Review of a minibinder against Cas2: side-chain replacements and their predicted effects

Target, CRISPR-associated endoribonuclease Cas2 from a gammaproteobacterium (possibly one domain of it): MATWVVAYDISDNRRRLQVHRVLRGFGAPVQKSVFVCPLDGRRKARLAQLLAEQKLEAGDRLDWFLIQSAEAHGPGVQPVALEPVAFVIAE
Starting binder, a minibinder of 86 residues: SSYDIDVRLRKDKETGIVTLSAKIRNKKGDSVSTTVSFEDDDEDEEDEEEESISFTFDENFGKNLPKKVKRFLEIMAFLARRVLDQ

Modelled complex:
């Protein structure tokens, strides 16, 4: 199980909404056009396949970042590991 | 609101995997540190070596950074602000 950040920049509204819907099946939005997705190898491959089926065009961007670690620190406070849920926007 | 960002970047020659460590710090001294990895698809990078850079969030942010590095740092700055300010 690994934590992935998937970020996209898609100007076409229809394609952007379709990518959003695909990503909602695998993770949670953390900001506009950015998702945090907990994935094992099989689910990562399936997500990548589903995103490829969206037929992204030149000018569209889709980036993957594997989170190795994330921590928060305060002055005089011990470091605290950040869980992926800490990045989710509370609506 | 301004944030200081310290960045360390290293690319593994054998795998082509880039490791990026970023620490984003507000004026109160609170910080968020994140390490990520990604496959490098930019061919303009220098030889594999460690770099440390510090910069502030302004109009010159990331002009000479690889595109994926710049994109992730923009994401981190947004998320860190949310965590650090509230």
């Amino acid at each position: 199980m690994a934590t992935w950040v998937v970020a996209y920049d898609i100007s076409d509204n229809r394609r952007r909404l379709q990518v959003h819907r695909v990503l909602r099946g695998f993770g949670a939005p953390v900001q506009k056009s950015v998702f945090v997705c907990p994935l094992d190898g099989r689910r990562k491959a399936r997500l990548a396949q589903l995103l490829a089926e969206q037929k992204l065009e030149a000018g569209d961007r889709l980036d993957w970042f594997l989170i190795q670690s994330a921590e928060a620190h305060g002055p005089g406070v011990q470091p605290v590991a950040l869980e992926p849920v800490a990045f989710v926007i509370a609506e | 609101s301004s944030y200081d960002i310290d960045v360390r970047l290293r690319k593994d020659k054998e795998t082509g995997i880039v490791t990026l460590s970023a620490k984003i710090r507000n004026k109160k001294g609170d910080s968020v540190s994140t390490t990520v990895s990604f496959e490098d698809d930019d061919e303009d990078e220098e030889d594999e070596e460690e770099e440390s850079i510090s910069f502030t969030f302004d109009e010159n942010f990331g002009k000479n950074l690889p595109k994926k590095v710049k994109r992730f740092l923009e994401i981190m700055a947004f998320l860190a602000r949310r965590v650090l300010d509230q």

The binder met Cas2 with two elements. Its third strand ran beside the target strand holding Phe65 to His73, where backbone hydrogen bonds joined binder Ser31, Ser33, Thr35 and Ser37 to target His73, Glu71, Gln68 with Ser69, and Leu66. Its helix, from about Lys67 onward, lay over a largely greasy surface formed by target Val30, Val34, Phe65, Phe87 and Ile89, with the polar Gln31 and the charged Asp63 among them. Every structure and every change in binding described here was computed by a model; none was measured. Each candidate was compared with the incumbent, the best design up to that point.

The first candidate combined valine 32 to glutamate, on the strand, with phenylalanine 78 to tyrosine, on the helix. Val32 had only light contact with target Glu71, Ala72 and Leu82, while Phe78 rested against target Gln31. Introducing the pair gave a large predicted decline in binding, and the incumbent stood. The model reached no reliable placement for the variant, so its new contacts cannot be read. A plausible factor is the negative charge of Glu32 close to target Glu71, though the pair was never separated.

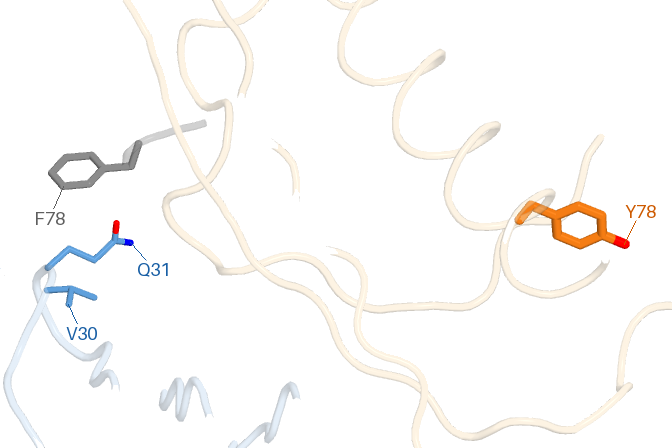
Phenylalanine 78 to tyrosine, with the old side chain in gray, the new one in orange and target Val30 and Gln31 in blue, the variant laid onto the earlier design's pose. In every panel, a dashed line is a polar contact in that particular model; the description keeps to bonds found in a majority of the models.

The next candidate changed two basic helix residues: lysine 67 to methionine and arginine 71 to asparagine. Lys67 brushed target Arg61; Arg71 lay loosely among target Ala7, Tyr8, Ser33, Val34 and Asp63. What the double variant did to predicted binding, relative to the incumbent, was reduce it greatly, and it was not kept. Again no dependable pose emerged. Losing positive charge near Asp63 may have contributed, but the two replacements cannot be told apart here.

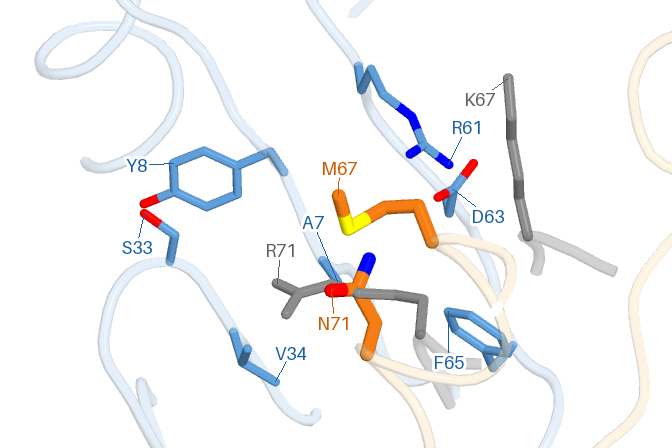
Lysine 67 to methionine and arginine 71 to asparagine, shown with target Arg61, Asp63, Phe65 and Ala7.

Arginine 82 to phenylalanine came next, alone, near the end of the helix, where Arg82 lay against target Ile89. It yielded a binder predicted to grip the target about as firmly as the incumbent, which was retained. Phe82 held no lasting contact with the target. Elsewhere, binder Asp30 now touched target Gly74 and Arg71 touched Ala7, which may have offset the loss.

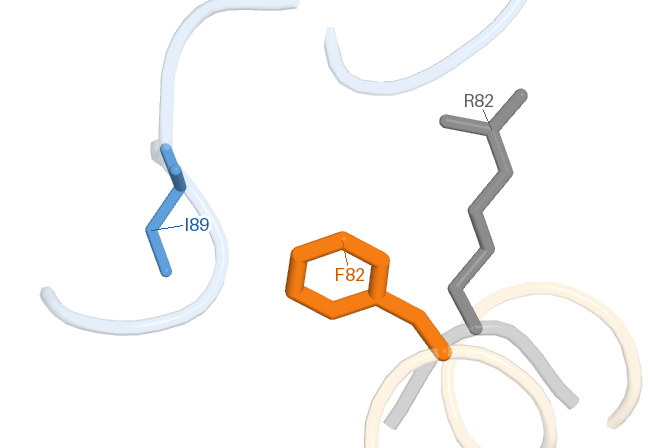
Arginine 82 to phenylalanine, shown with target Ile89.

Another helix pair followed: isoleucine 75 to asparagine and valine 83 to phenylalanine. Ile75 sat against target Val34, and Val83 just reached Ala86. The pair rendered the binder far less potent, by prediction, at binding the target, and the incumbent stayed. The variant had no trustworthy pose. Placing a polar asparagine where a greasy side chain had met Val34 is a likely cost, although the larger Phe83 could also have done harm.

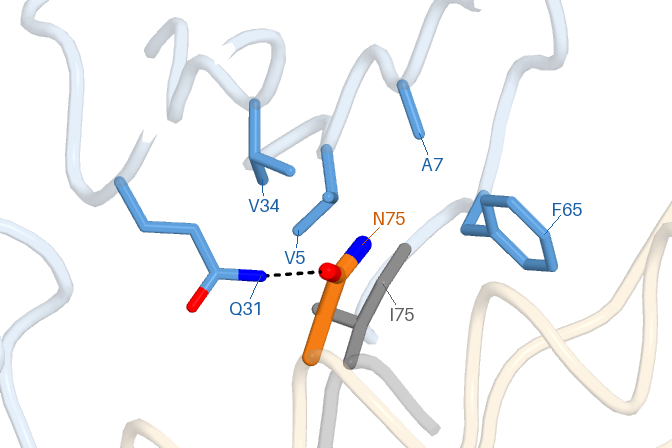
Isoleucine 75 to asparagine, shown with target Val5, Gln31, Val34 and Phe65.

Lysine 28 to alanine tested a loop residue with only a grazing contact to target Pro75. For this variant, predicted affinity relative to the incumbent stayed level, and the replacement was not carried forward. Ala28 kept the same faint contact, which suggests that the lysine's length and charge did little here.

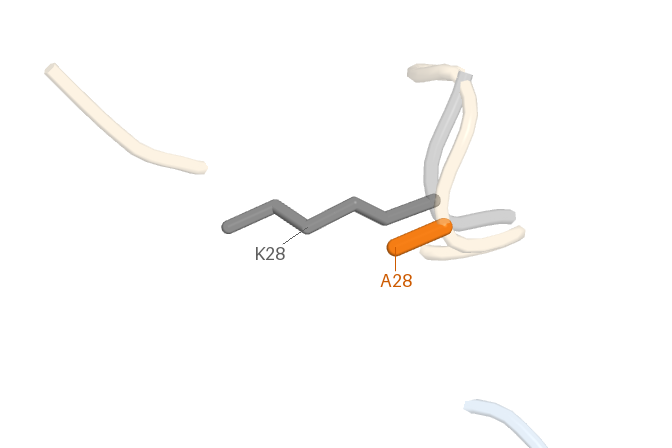
Lysine 28 to alanine, in a loop with no target residue close enough to be drawn.

Two neighbors on the strand were then replaced together: aspartate 30 to leucine and serine 31 to arginine. Asp30 lightly touched target His73, Gly74 and Pro75, while Ser31 made its backbone hydrogen bonds with His73. In simulations of the complex, the double variant bound much less favorably than the incumbent, which remained in place. With no settled pose to inspect, the contacts do not explain the result; two bulkier side chains at this edge may have been hard to fit.

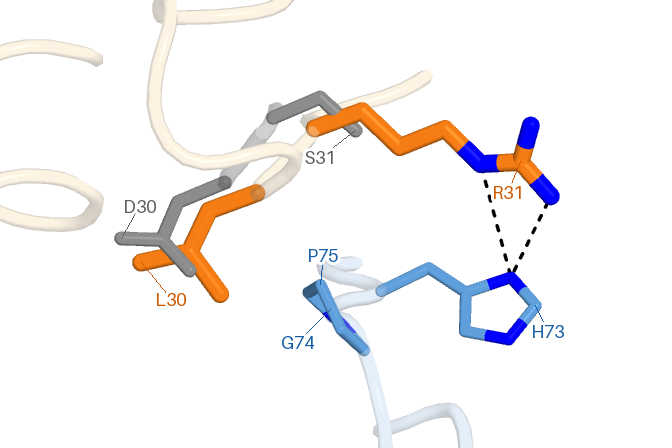
Aspartate 30 to leucine and serine 31 to arginine, shown with target His73, Gly74 and Pro75.

The next candidate altered both binder phenylalanines that lay against target Phe65: phenylalanine 38 to histidine, on the strand, and phenylalanine 72 to leucine, on the helix. Introducing them gave a large predicted drop in binding, and neither was kept. The model could not place the variant with confidence. Phe65 probably lost greasy, aromatic contact from both sides, but which replacement mattered more is unknown.

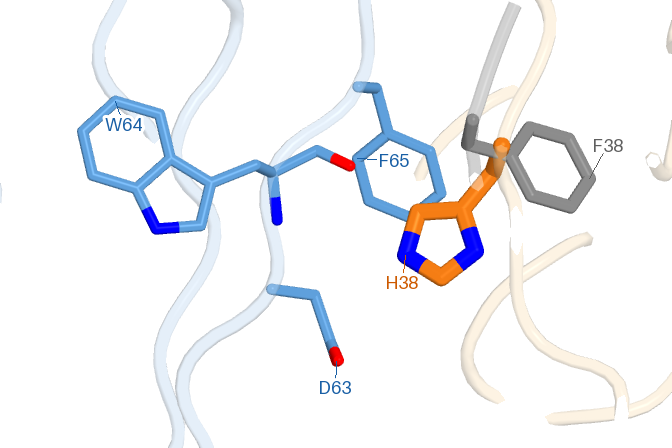
Phenylalanine 38 to histidine, shown with target Asp63, Trp64 and Phe65.

Aspartate 12 to asparagine, on the first strand, removed a negative charge from a residue that made no lasting contact with Cas2. What it did to predicted binding, relative to the incumbent, was essentially nothing, and the incumbent was unchanged. Asn12 made no lasting contact either, in keeping with a position away from the interface.

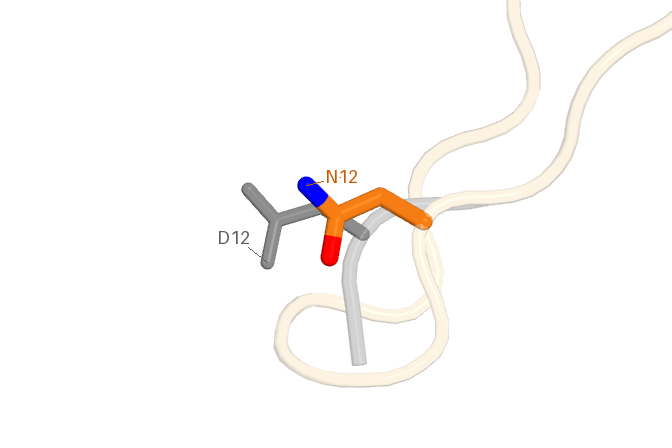
Aspartate 12 to asparagine, with no target residue close enough to be drawn.

Position 30 was then replaced on its own, aspartate 30 to alanine. In the incumbent, Asp30 still had only its light contacts with target His73, Gly74 and Pro75. The change yielded a binder predicted to grip the target far more firmly, and it became the new incumbent. Ala30 settled against Gly74 and Pro75, while binder Arg71 gained contact with Ala7 and Ile75 with Gln31. A small, uncharged side chain likely suits this glycine and proline corner better than a charged one.

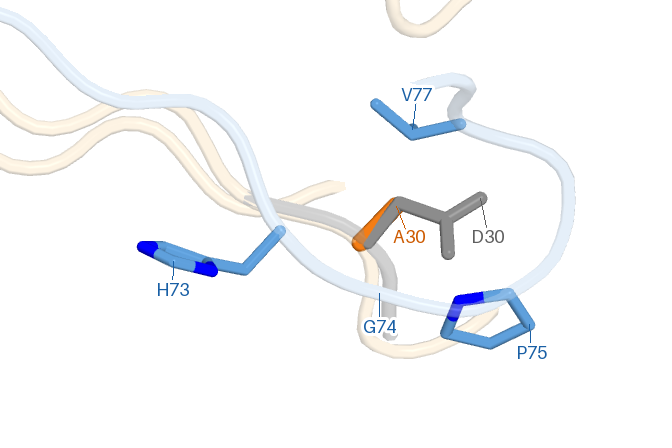
Aspartate 30 to alanine, the old binder laid onto the new pose, shown with target His73, Gly74 and Pro75.

From that design, phenylalanine 72 to threonine was joined with leucine 79 to phenylalanine. Phe72 lay against target Phe65 and Ile67, and Leu79 against Val30 and Val85. Together they rendered the binder far less potent in the model's prediction, so the incumbent held. Thr72 kept Phe65 but lost Ile67; Phe79 reached target Val30, Val36 and Phe87. Even a new salt bridge from binder Lys68 to Asp63 did not compensate. The smaller, more polar Thr72 is the likelier weakness, though this pair alone cannot prove it.

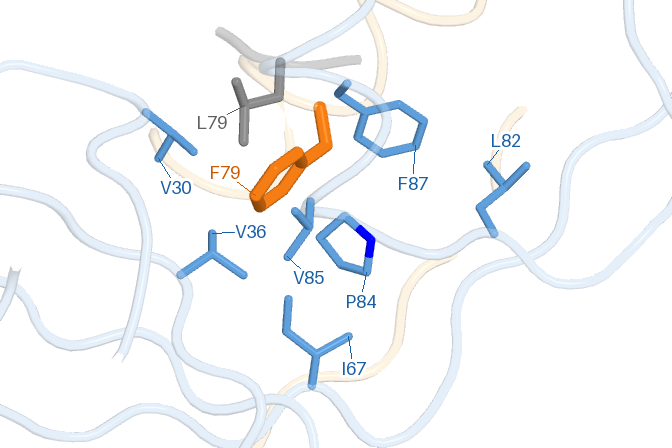
Leucine 79 to phenylalanine, shown with target Val30, Val36, Leu82 and Phe87.

Serine 37 to isoleucine changed a strand residue that hydrogen-bonded to target Gln68 and also paired through its backbone with Leu66. For this variant, predicted affinity relative to the incumbent fell, and the serine was retained. Ile37 kept the backbone pairing but only rested against Gln68, with no hydrogen bond. Trading a polar partner for a greasy one beside the polar glutamine is a reasonable explanation.

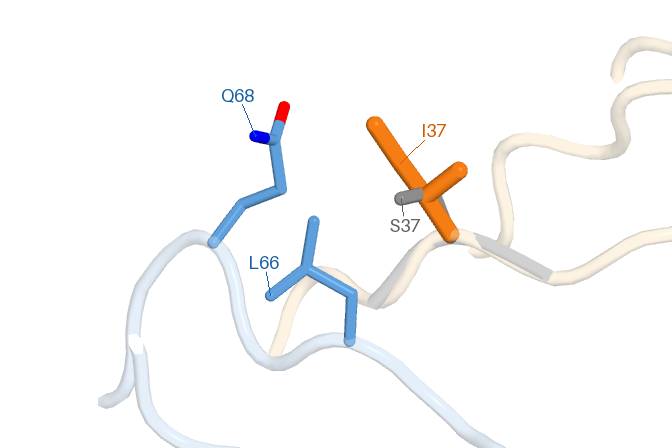
Serine 37 to isoleucine, shown with target Leu66 and Gln68.

Leucine 84 to valine, near the helix end, was a modest trim of a side chain that only grazed target Val77. In simulations of the complex, the variant bound far less favorably than the incumbent, which stayed. Val84 had no lasting contact, and binder Ala30 lost Gly74 while Ile75 lost Gln31, yet Lys68 gained a salt bridge with Asp63. These contacts do not account for so large a fall.

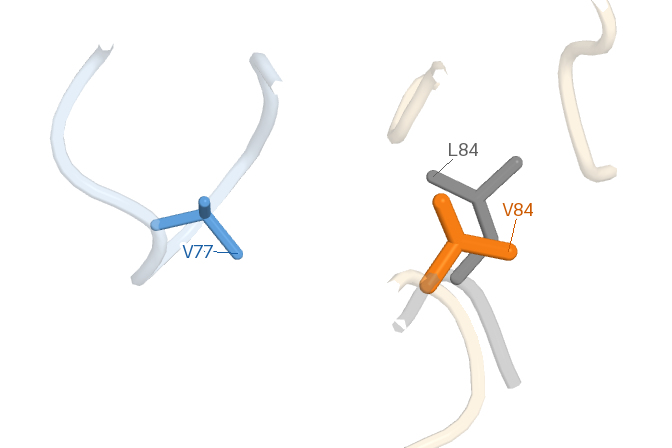
Leucine 84 to valine, shown with target Val77.

Lysine 67 to threonine was paired with leucine 79 to isoleucine. Lys67 lay against target Arg61, and Leu79 against Val30 and Val85. Introducing both gave no meaningful predicted shift in binding, and neither was carried forward. Thr67 still met Arg61, while Ile79 moved to Leu82 and Phe87, one greasy neighborhood replacing another. The lysine's charge therefore seemed dispensable in this pairing, as might be expected opposite an arginine.

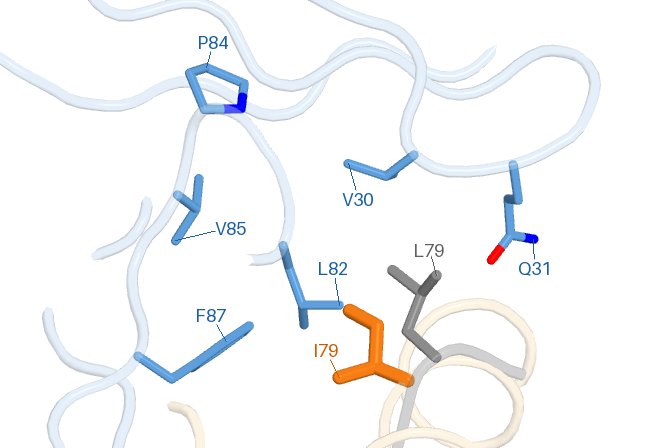
Leucine 79 to isoleucine, shown with target Val30, Leu82, Val85 and Phe87.

Two adjacent helix positions came next: phenylalanine 78 to valine and leucine 79 to phenylalanine. Phe78 touched target Gln31, and Leu79 touched Val30 and Val85. What the pair did to predicted binding, relative to the incumbent, was improve it, and both replacements were carried forward. Val78 kept Gln31, Phe79 met Leu82 and Phe87, and the side chain of binder Arg82 gained a hydrogen bond to the backbone of Val30. Aromatic contact between Phe79 and Phe87 may have helped, but the gain belongs to the pair.

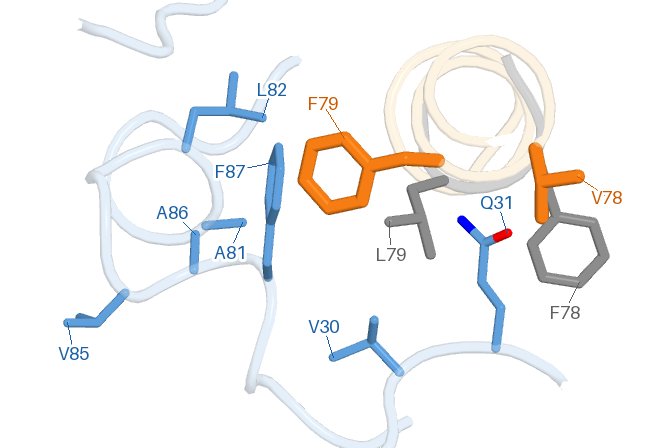
Phenylalanine 78 to valine and leucine 79 to phenylalanine, shown with target Gln31, Leu82 and Phe87.

The following candidate put threonine 34 to valine, on the strand, with valine 83 to isoleucine, on the helix. Thr34 skimmed target Ser69 and Ala70; Val83 skimmed Ala72 and Val77. The pair yielded a binder predicted to hold the target about as firmly as the incumbent, which was kept. Val34 now met Ala70 and Phe87, and Ile83 met Val77 and Phe87, but Phe79 lost Phe87 and Lys68 lost Phe65. The new greasy contacts seem to have been balanced by those losses.

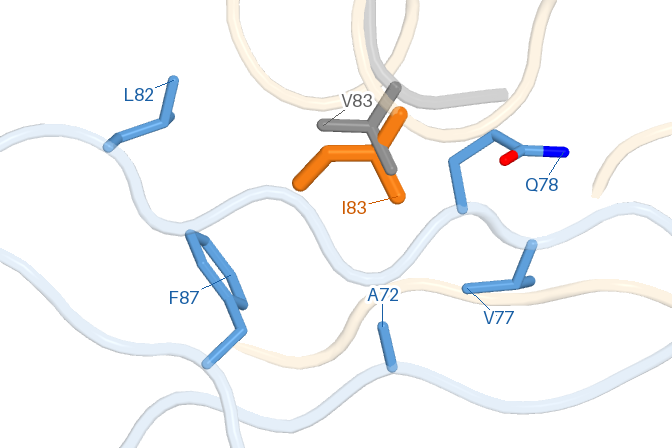
Valine 83 to isoleucine, shown with target Ala72, Val77 and Phe87.

Threonine 34 to valine appeared again, this time with arginine 71 to leucine. Thr34 had the same slight contacts as before, and Arg71 lay against target Ala7 and Phe65. The pair rendered the binder less potent, by prediction, and the incumbent stood. Val34 again met Ala70 and Phe87; Leu71 touched Ala7, Asp63 and Phe65. Since Val34 had been tolerated in other company, suspicion falls on Leu71, which put an uncharged side chain beside the acidic Asp63.

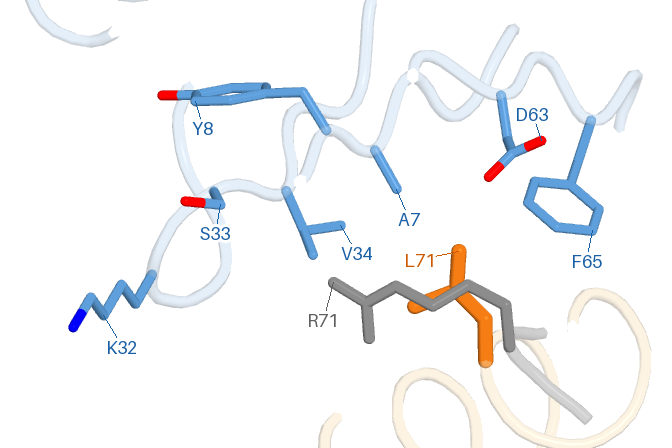
Arginine 71 to leucine, shown with target Ala7, Asp63 and Phe65.

The best design overall was thus the starting binder with aspartate 30 to alanine, phenylalanine 78 to valine and leucine 79 to phenylalanine, predicted to bind far better than the start.

Final design: SSYDIDVRLRKDKETGIVTLSAKIRNKKGASVSTTVSFEDDDEDEEDEEEESISFTFDENFGKNLPKKVKRFLEIMAVFARRVLDQ

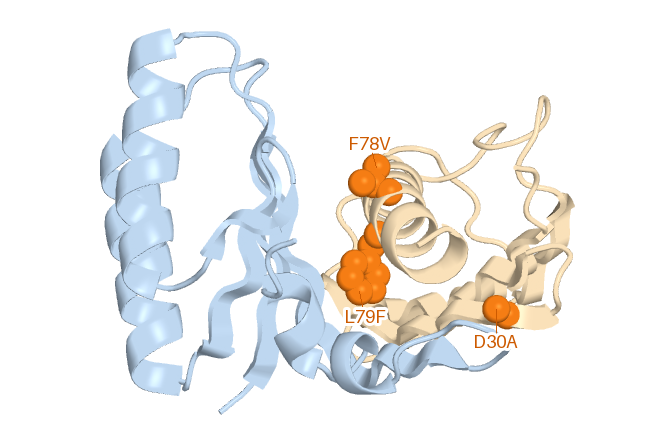
The whole final complex, with the target in pale blue, the binder in pale orange and the side chains that differ from the start as orange spheres.

For this target, the predictions favor a binder strand paired through its backbone with Leu66 to His73, carried by binder positions 31, 33, 35 and 37. Position 37 should stay polar to serve Gln68, and position 30 should be small and uncharged against Gly74; leucine there failed only alongside Arg31, so size remains an open question. On the helix, an aromatic at 72 is favored against Phe65 and Ile67, since both replacements tried there came with large losses, though always in pairs. Position 75 probably needs a greasy side chain near Val34. Position 79 accepted different greasy residues, with phenylalanine in the best design, and valine served at 78 beside Gln31. A basic residue at 71 appears worth keeping near Asp63, while 67 tolerated threonine. Leu84 is best left alone, even without a clear reason. Above all, the predictions advise against adding negative charge near Glu71 or Asp63; binder Asp41 still sits close to Asp63 in the final design, an unresolved clash of like charges.